Designing a minibinder against a Vibrio JAB domain-containing protein

The binder covers a surface of the target, a JAB domain-containing protein from Vibrio, that combines a loop bearing a phenylalanine and an isoleucine, a helix with a tryptophan among leucines and arginines, and a stretch from later in the chain. The binder itself is a 66-residue miniprotein with three helices. Every structure and binding outcome described here is computed, and none has been measured.

Target sequence: MSLPIKAIKVWIRNDTYTKMLLERADKFDYETGGILLGYRNTSEGMEHWVVTDAVGPGHSAKHGKFIFTPDYEYHVEEAERHFNDTLGKEYYLGDWHTHPNASPRTSWLDRVTILRNAKRANHTNNRSLMIIIGGQLTSNKTISYVGSERQTYIGLVAKPIALKLASKSANNDWLLFHNPEF

Starting binder sequence: SDPEILVDNLSDEEKDEVREDAEEMAKKFPDIEKDLKNMGYSKDQTDRSMDQLKSMNQEVLDLLAR

Predicted starting complex, target first:
């Protein structure tokens, strides 16, 4: 079932987002990234993705100018540790990565990644989150994407739901990504 | 979720966008291959990764052409 675009919101803690920006700055010659941790809450037709932590690339990650290979074993271990530490309340939501000096729009490869992640994401109802931080070093632009097995057909065909940062949040501890028409 | 059924349900505009994305991706294959080599992947690892990417991309083009 396809949810209306206005029914999806992505929240990220300010300190978590700052952590991602610091990693971005440290590795700005290349793509970098990691995983997103938190929880999903669906009530009254509204789907909330709440990112409470982000994990960087890991020591075994490989960084290219056009491709990024995360340290998969590190990410599996960190997601399991976080799940256990929170007594199952917080878990893997998806991935994040950077596009230094480039648009935060998804590439073809990013869309394939979202599809693969959504197909494996039984714990989030076959939906997956991807956050891309683009732009220049001092002027970043970030888009959050939510893809699903049914909305992300063969990775190249249907685009994930793109959510933009709200111009002002009512809560100073959280950033909100939403459909700007609502 | 049969790929052929999914592609058959696309509008002409959507099919054009997918074709353009696949063509643009093919132009990037040399850059991606260079990245993999510079990142320290072996020749065999690089060749397998590039073969997978090219195969996926060609599958999309084949689906659009049927």
């Amino acid at each position: 079932m396809s949810l209306p675009i206005k029914a999806i919101k992505v929240w990220i803690r300010n300190d978590t987002y700052t952590k991602m920006l610091l990693e971005r700055a440290d590795k700005f010659d290349y793509e970098t990234g990691g995983i997103l941790l938190g929880y999903r809450n669906t009530s009254e037709g509204m789907e909330h993705w709440v990112v409470t932590d982000a994990v960087g690339p890991g020591h075994s990650a490989k960084h290219g100018k056009f491709i990024f290979t995360p340290d998969y074993e590190y990410h599996v271990e960190e997601a399991e540790r976080h799940f256990n530490d929170t007594l199952g309340k917080e878990y893997y939501l998806g991935d994040w990565h950077t596009h230094p000096n480039a648009s935060p729009r998804t590439s073809w490869l990013d869309r394939v990644t979202i599809l693969r992640n959504a197909k494996r994401a039984n714990h989030t109802n076959n939906r997956s989150l991807m956050i891309i931080i683009g732009g220049q070093l001092t002027s970043n632009k970030t888009i959050s994407y939510v893809g699903s097995e049914r909305q992300t057909y063969i990775g190249l065909v249907a685009k994930p739901i793109a959510l933009k940062l709200a111009s002002k949040s009512a809560n100073n501890d959280w950033l909100l990504f939403h459909n700007p028409e609502f | 979720s049969d790929p052929e059924i999914l592609v058959d349900n696309l509008s002409d505009e959507e099919k054009d966008e997918v074709r353009e994305d696949a063509e643009e991706m093919a132009k990037k294959f040399p850059d991606i291959e260079k990245d993999l080599k510079n990142m320290g992947y072996s020749k065999d690892q690089t060749d397998r990764s590039m073969d997978q990417l090219k195969s996926m991309n060609q599958e999309v083009l084949d689906l659009l052409a049927r």

In the starting model, binder Asp31, Asp35, Met39 and Tyr41 meet the target loop running from Lys62 to Thr69. Binder Met25, Met56 and Asn57 gather around target Trp108, while binder Asp21 forms a salt bridge with target Arg111. The binder's early residues lie along the target stretch from Tyr153 to Lys159. Each variant is made from, and compared with, the best design so far, called the incumbent.

Y41F leaves predicted binding about the same. In the loop after the binder's second helix, Tyr41 rests against target Lys62 and Thr69 and hydrogen-bonds to the threonine. Phenylalanine keeps the packing without the bond, which suggests that the hydroxyl adds little. The starting design remains the incumbent.

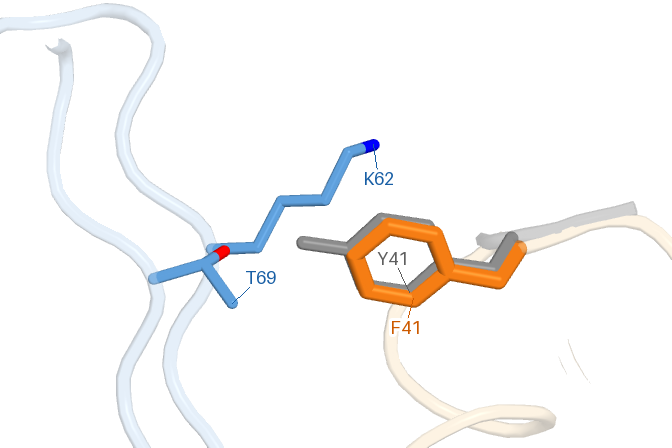
Y41F beside target Lys62 and Thr69, with the old side chain in gray, the new one in orange and target residues in blue. Each close-up shows one of several predicted models, with close polar atoms joined by dashes; the text goes by what most predictions agree on, which may be fewer bonds.

The combination of S1D, L10I and D35N is predicted to bind far worse and is dropped. Binder Ser1 only grazes target Glu149 and binder Leu10 touches target Val157, whereas Asp35, on the second helix, hydrogen-bonds to the backbone of target Lys65, Phe66 and Ile67. The variant cannot be placed reliably on the target. Losing a carboxylate suited to backbone NH groups is a plausible cause, but the three mutations are not tested separately.

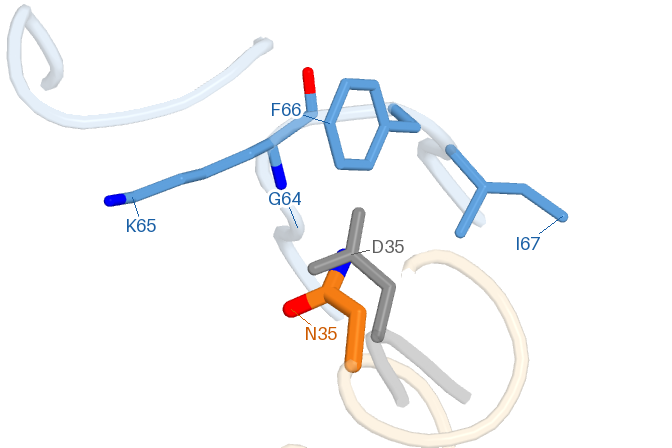
D35N with target Gly64, Lys65, Phe66 and Ile67.

N57V, on the third helix, is predicted to boost binding. Both side chains lie against target Trp108, and valine may offer the ring a more suitable nonpolar surface in this pose. Elsewhere, binder Met25 reaches target Leu109, and binder Ile32 replaces Asp35 in packing against target Ile67. This variant becomes the incumbent.

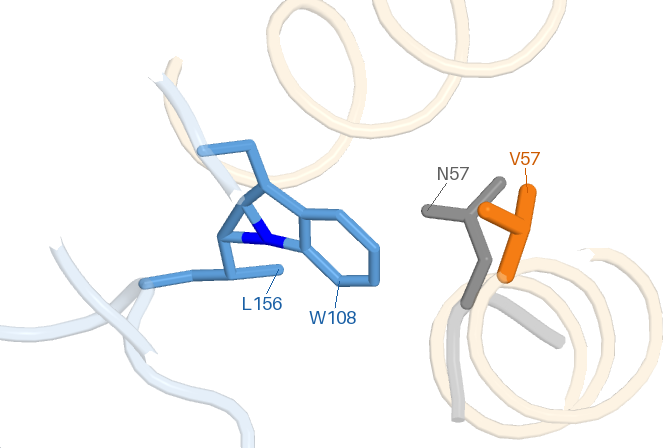
N57V with target Trp108 and Leu156.

Q52K makes no appreciable difference to predicted binding. Neither glutamine nor lysine at this third-helix position keeps in contact with the target, so the added charge has no evident partner there. Gln52 stays.

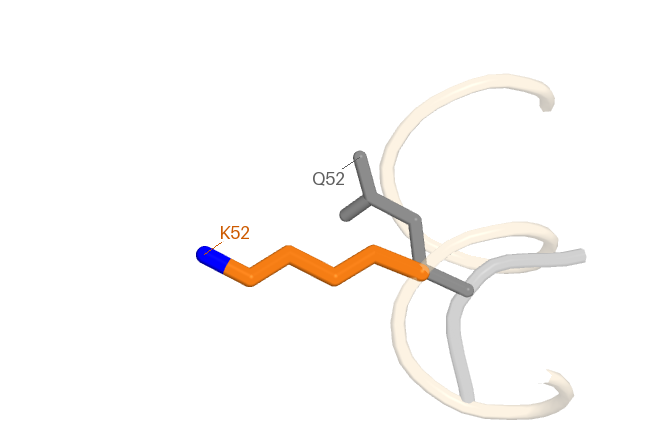
Q52K, with no target residue near enough to be drawn.

Pairing Q52K with V57N gives a poorer predicted binder. Lys52 again has no lasting contact, the restored Asn57 only brushes target Trp108, and binder Asp35 loses its hydrogen bond to the backbone of target Ile67. Since Q52K alone is neutral, the reversion at position 57 is the likelier cause. Neither mutation is kept.

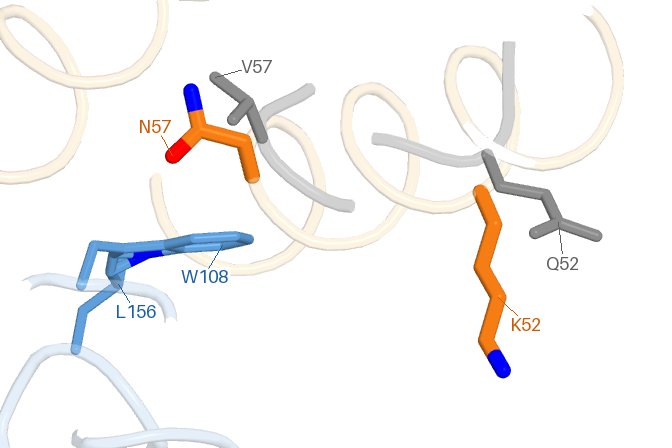
V57N and Q52K, shown with target Trp108 and Leu156.

With D31A, predicted binding is essentially unchanged. Alanine on the second helix sits against target Phe66 just as aspartate does, so this contact apparently needs no charge. The incumbent keeps Asp31.

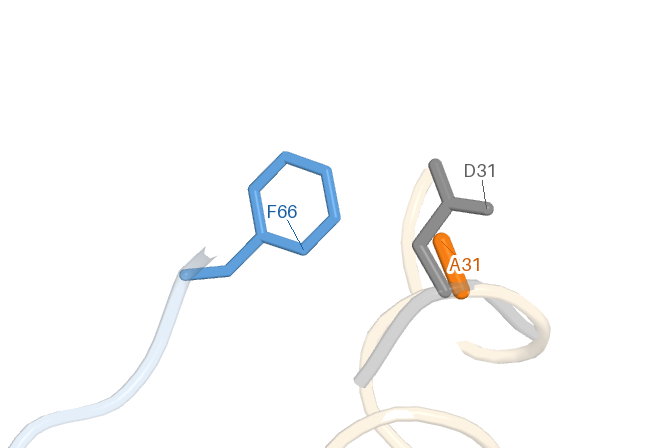
D31A next to target Phe66.

D35E is predicted to diminish binding. Where the binder's aspartate bonds to the backbone of target Lys65, Phe66 and Ile67, glutamate bonds only to that of Lys65, and binder Asp31 loses touch with target Phe66. The charge is the same, so the extra methylene probably carries the carboxylate past its best position in the loop. Asp35 is retained.

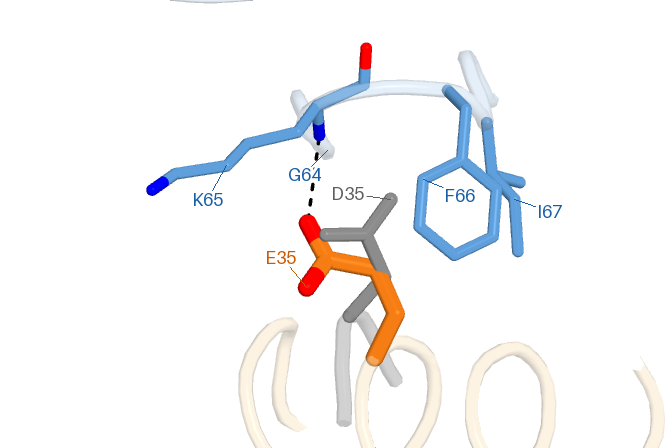
D35E against target Gly64, Lys65, Phe66 and Ile67.

A variant carrying S11N, L36Y and T46I is predicted to bind better. On the second helix, Tyr36 packs against target Ile67, which leucine hardly reaches, while binder positions 11 and 46 have no consistent target contact before or after. The binder also shifts: its Asp2 gains salt bridges to target Arg116 and Lys119, and its Leu6 settles against target Arg111. In exchange, binder Asp21 gives up its salt bridge to Arg111, and binder Met56 leaves target Val112. The larger ring at position 36 is a reasonable explanation, though no variant isolates it. All three mutations pass into the new incumbent.

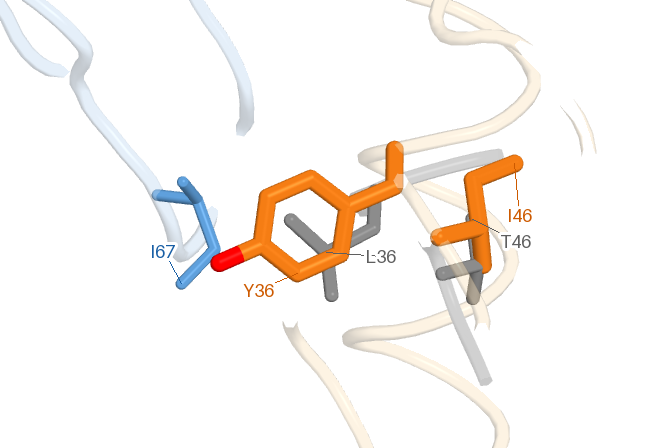
L36Y and T46I, shown with target Ile67.

D35W yields a far poorer predicted binder and is discarded. No dependable pose emerges, so there are no new contacts to inspect. Tryptophan cannot accept the backbone hydrogen bonds that aspartate does, and it is probably too bulky for the space beside target Gly64.

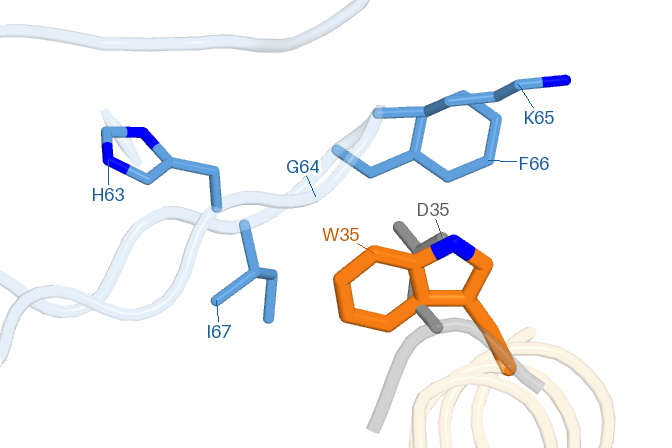
D35W with the target loop from His63 to Ile67.

M56I is predicted to diminish binding sharply. On the third helix, Met56 touches target Trp108 and Leu109, whereas isoleucine reaches only the tryptophan. The binder moves, losing the links from its Asp2 to target Arg116 and from its Leu6 to target Arg111, and recovering starting contacts such as the salt bridge from its Asp21 to Arg111. A shorter, branched side chain may be unable to support the incumbent's pose as flexible methionine does. Met56 stays.

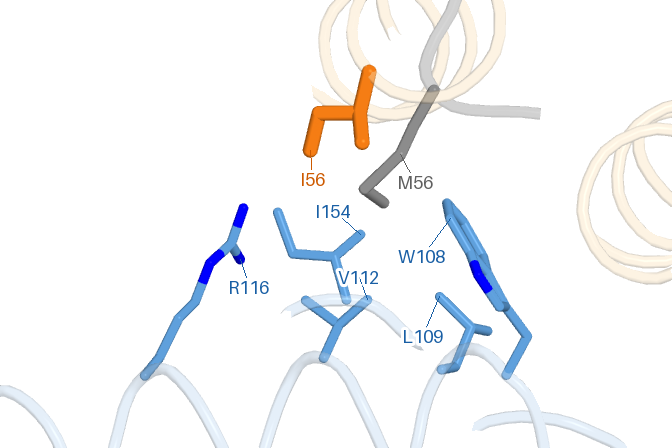
M56I among target Trp108, Leu109, Val112, Arg116 and Ile154.

The L6R variant is predicted to bind worse. Leu6, on the first helix, lies against target Arg111 and Ala158, but in the shifted pose arginine merely skims target Tyr153 and Leu156. Binder Asp2 also loses its salt bridge to target Lys119. A positive charge is probably unwelcome beside target Arg111, and the incumbent keeps its leucine.

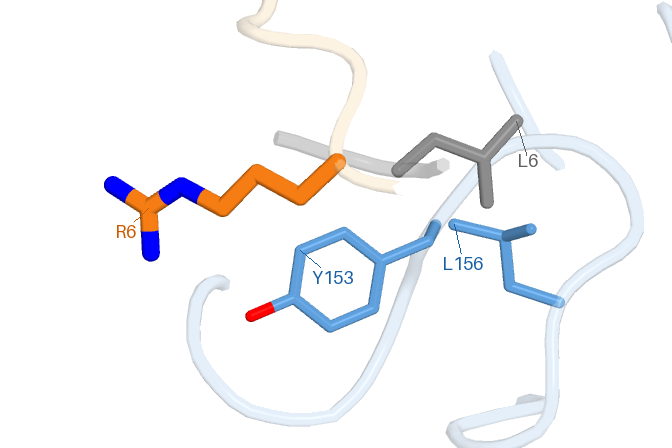
L6R near target Tyr153 and Leu156, with the old binder laid onto the new pose.

Together, N9I, L10N and E14Q make a much poorer predicted binder. In the incumbent, the binder's loop residues Asn9 and Leu10 touch target Ala158, and its Glu14 forms a salt bridge with target Lys159. The variant has no trustworthy pose. Exchanging polar and nonpolar positions in the loop could be responsible, as could removing the charge, and none of the three is carried forward.

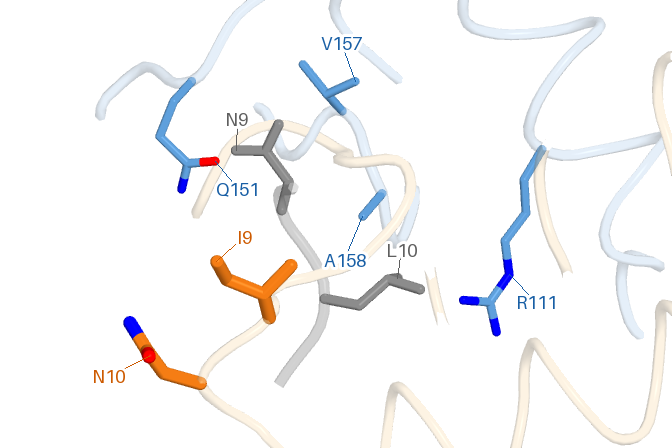
N9I and L10N laid onto the earlier design's pose, with target Arg111, Gln151, Val157 and Ala158.

I5V with L10A is predicted to diminish binding. Binder Ile5 and Leu10 touch target Leu115 and Ala158 respectively, and their smaller replacements hold no stable contact. The pose shifts, with target Arg111 again losing binder Leu6 and pairing with binder Asp21. Nonpolar bulk seems to help seat this end of the binder, although the share of each position is unknown. The incumbent stands.

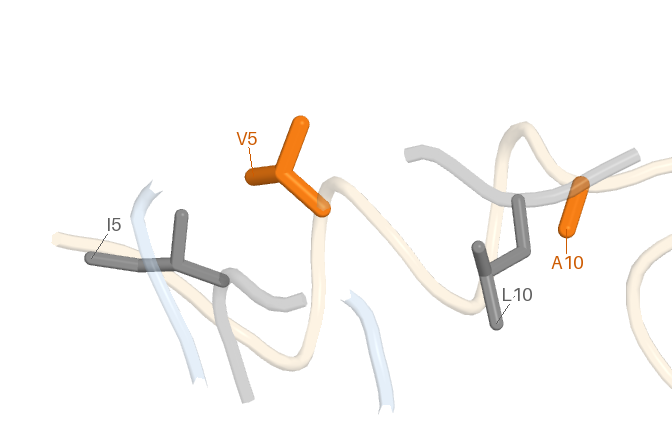
I5V and L10A, with the old binder laid onto the new pose and no target residue close enough to draw.

V57N, made alone on the present incumbent, is predicted to bind better. Asparagine packs against target Trp108 as valine does and now hydrogen-bonds to it as well. Binder Leu53 joins in on the tryptophan and binder Asp35 regains packing against target Ile67, while contacts with target Gly64, Ala158 and Lys159 are lost. Valine is favored earlier, so the preference appears to depend on context: the pose adopted with S11N, L36Y and T46I may bring the amide into bonding position. Asn57 is carried forward.

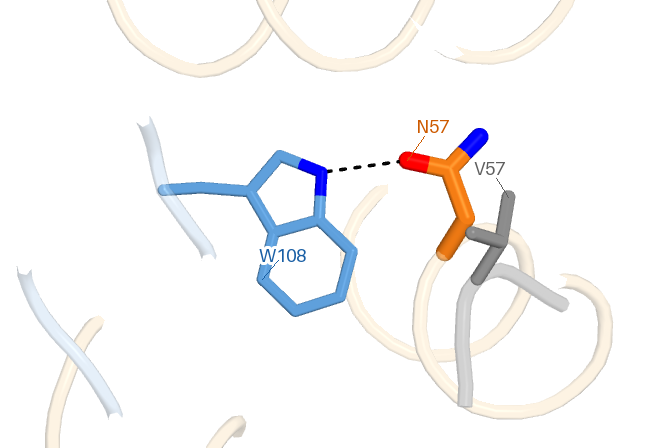
V57N beside target Trp108.

D21S and K28R, both on the second helix, together give a better predicted binder. Serine, like aspartate, touches target Ser107 and hydrogen-bonds to the backbone of target Trp108, and arginine, like lysine, rests on target Phe66. Binder Asp35 stops packing against target Ile67 but keeps its backbone bonds. These contacts do not explain the gain, and neither mutation can be credited alone. Both are kept.

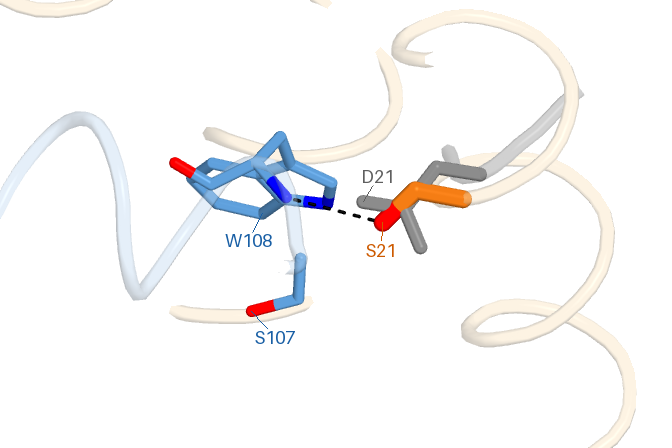
D21S with target Ser107 and Trp108.

This variant is the best design overall. It differs from the start by S11N, D21S, K28R, L36Y and T46I, is predicted to bind far better, and has a confidently modelled interface.

Final binder sequence: SDPEILVDNLNDEEKDEVRESAEEMAKRFPDIEKDYKNMGYSKDQIDRSMDQLKSMNQEVLDLLAR

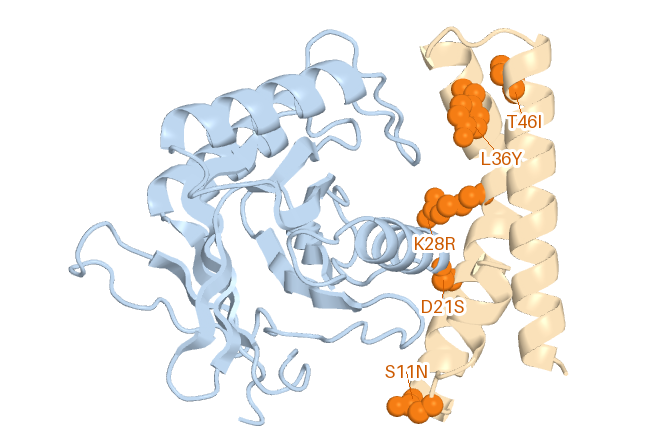
The final complex, with the target in pale blue, the binder in pale orange and side chains that differ from the start as orange spheres.

The predictions favor a binder that holds both the target's Lys62 to Thr69 loop and its Trp108 helix. At the loop, they favor aspartate at binder position 35, whose short carboxylate bonds to the backbone of target Lys65, Phe66 and Ile67. Around it, binder Ile32, Tyr36 and Met39 cover target Ile67 with nonpolar and aromatic surface, and binder Arg28 lies on target Phe66. Binder position 31 tolerates alanine, and position 41 tolerates phenylalanine.

At the helix, the favored design surrounds target Trp108 with binder Leu6, Met25, Leu53, Met56 and Val60, and bonds to its backbone through binder Ser21. Binder position 57 does best with asparagine when the pose allows a hydrogen bond to the tryptophan, and with valine in the earlier pose. The binder's first helix adds nonpolar side chains at positions 5 and 6, and its acidic Asp2 and Glu17 pair with the target's arginines. The predictions argue against a longer or bulkier residue at binder position 35, isoleucine at 56 and arginine at 6. Less certainly, because those mutations come in groups, they also argue against trimming Ile5 and Leu10 or reworking the loop after the binder's first helix.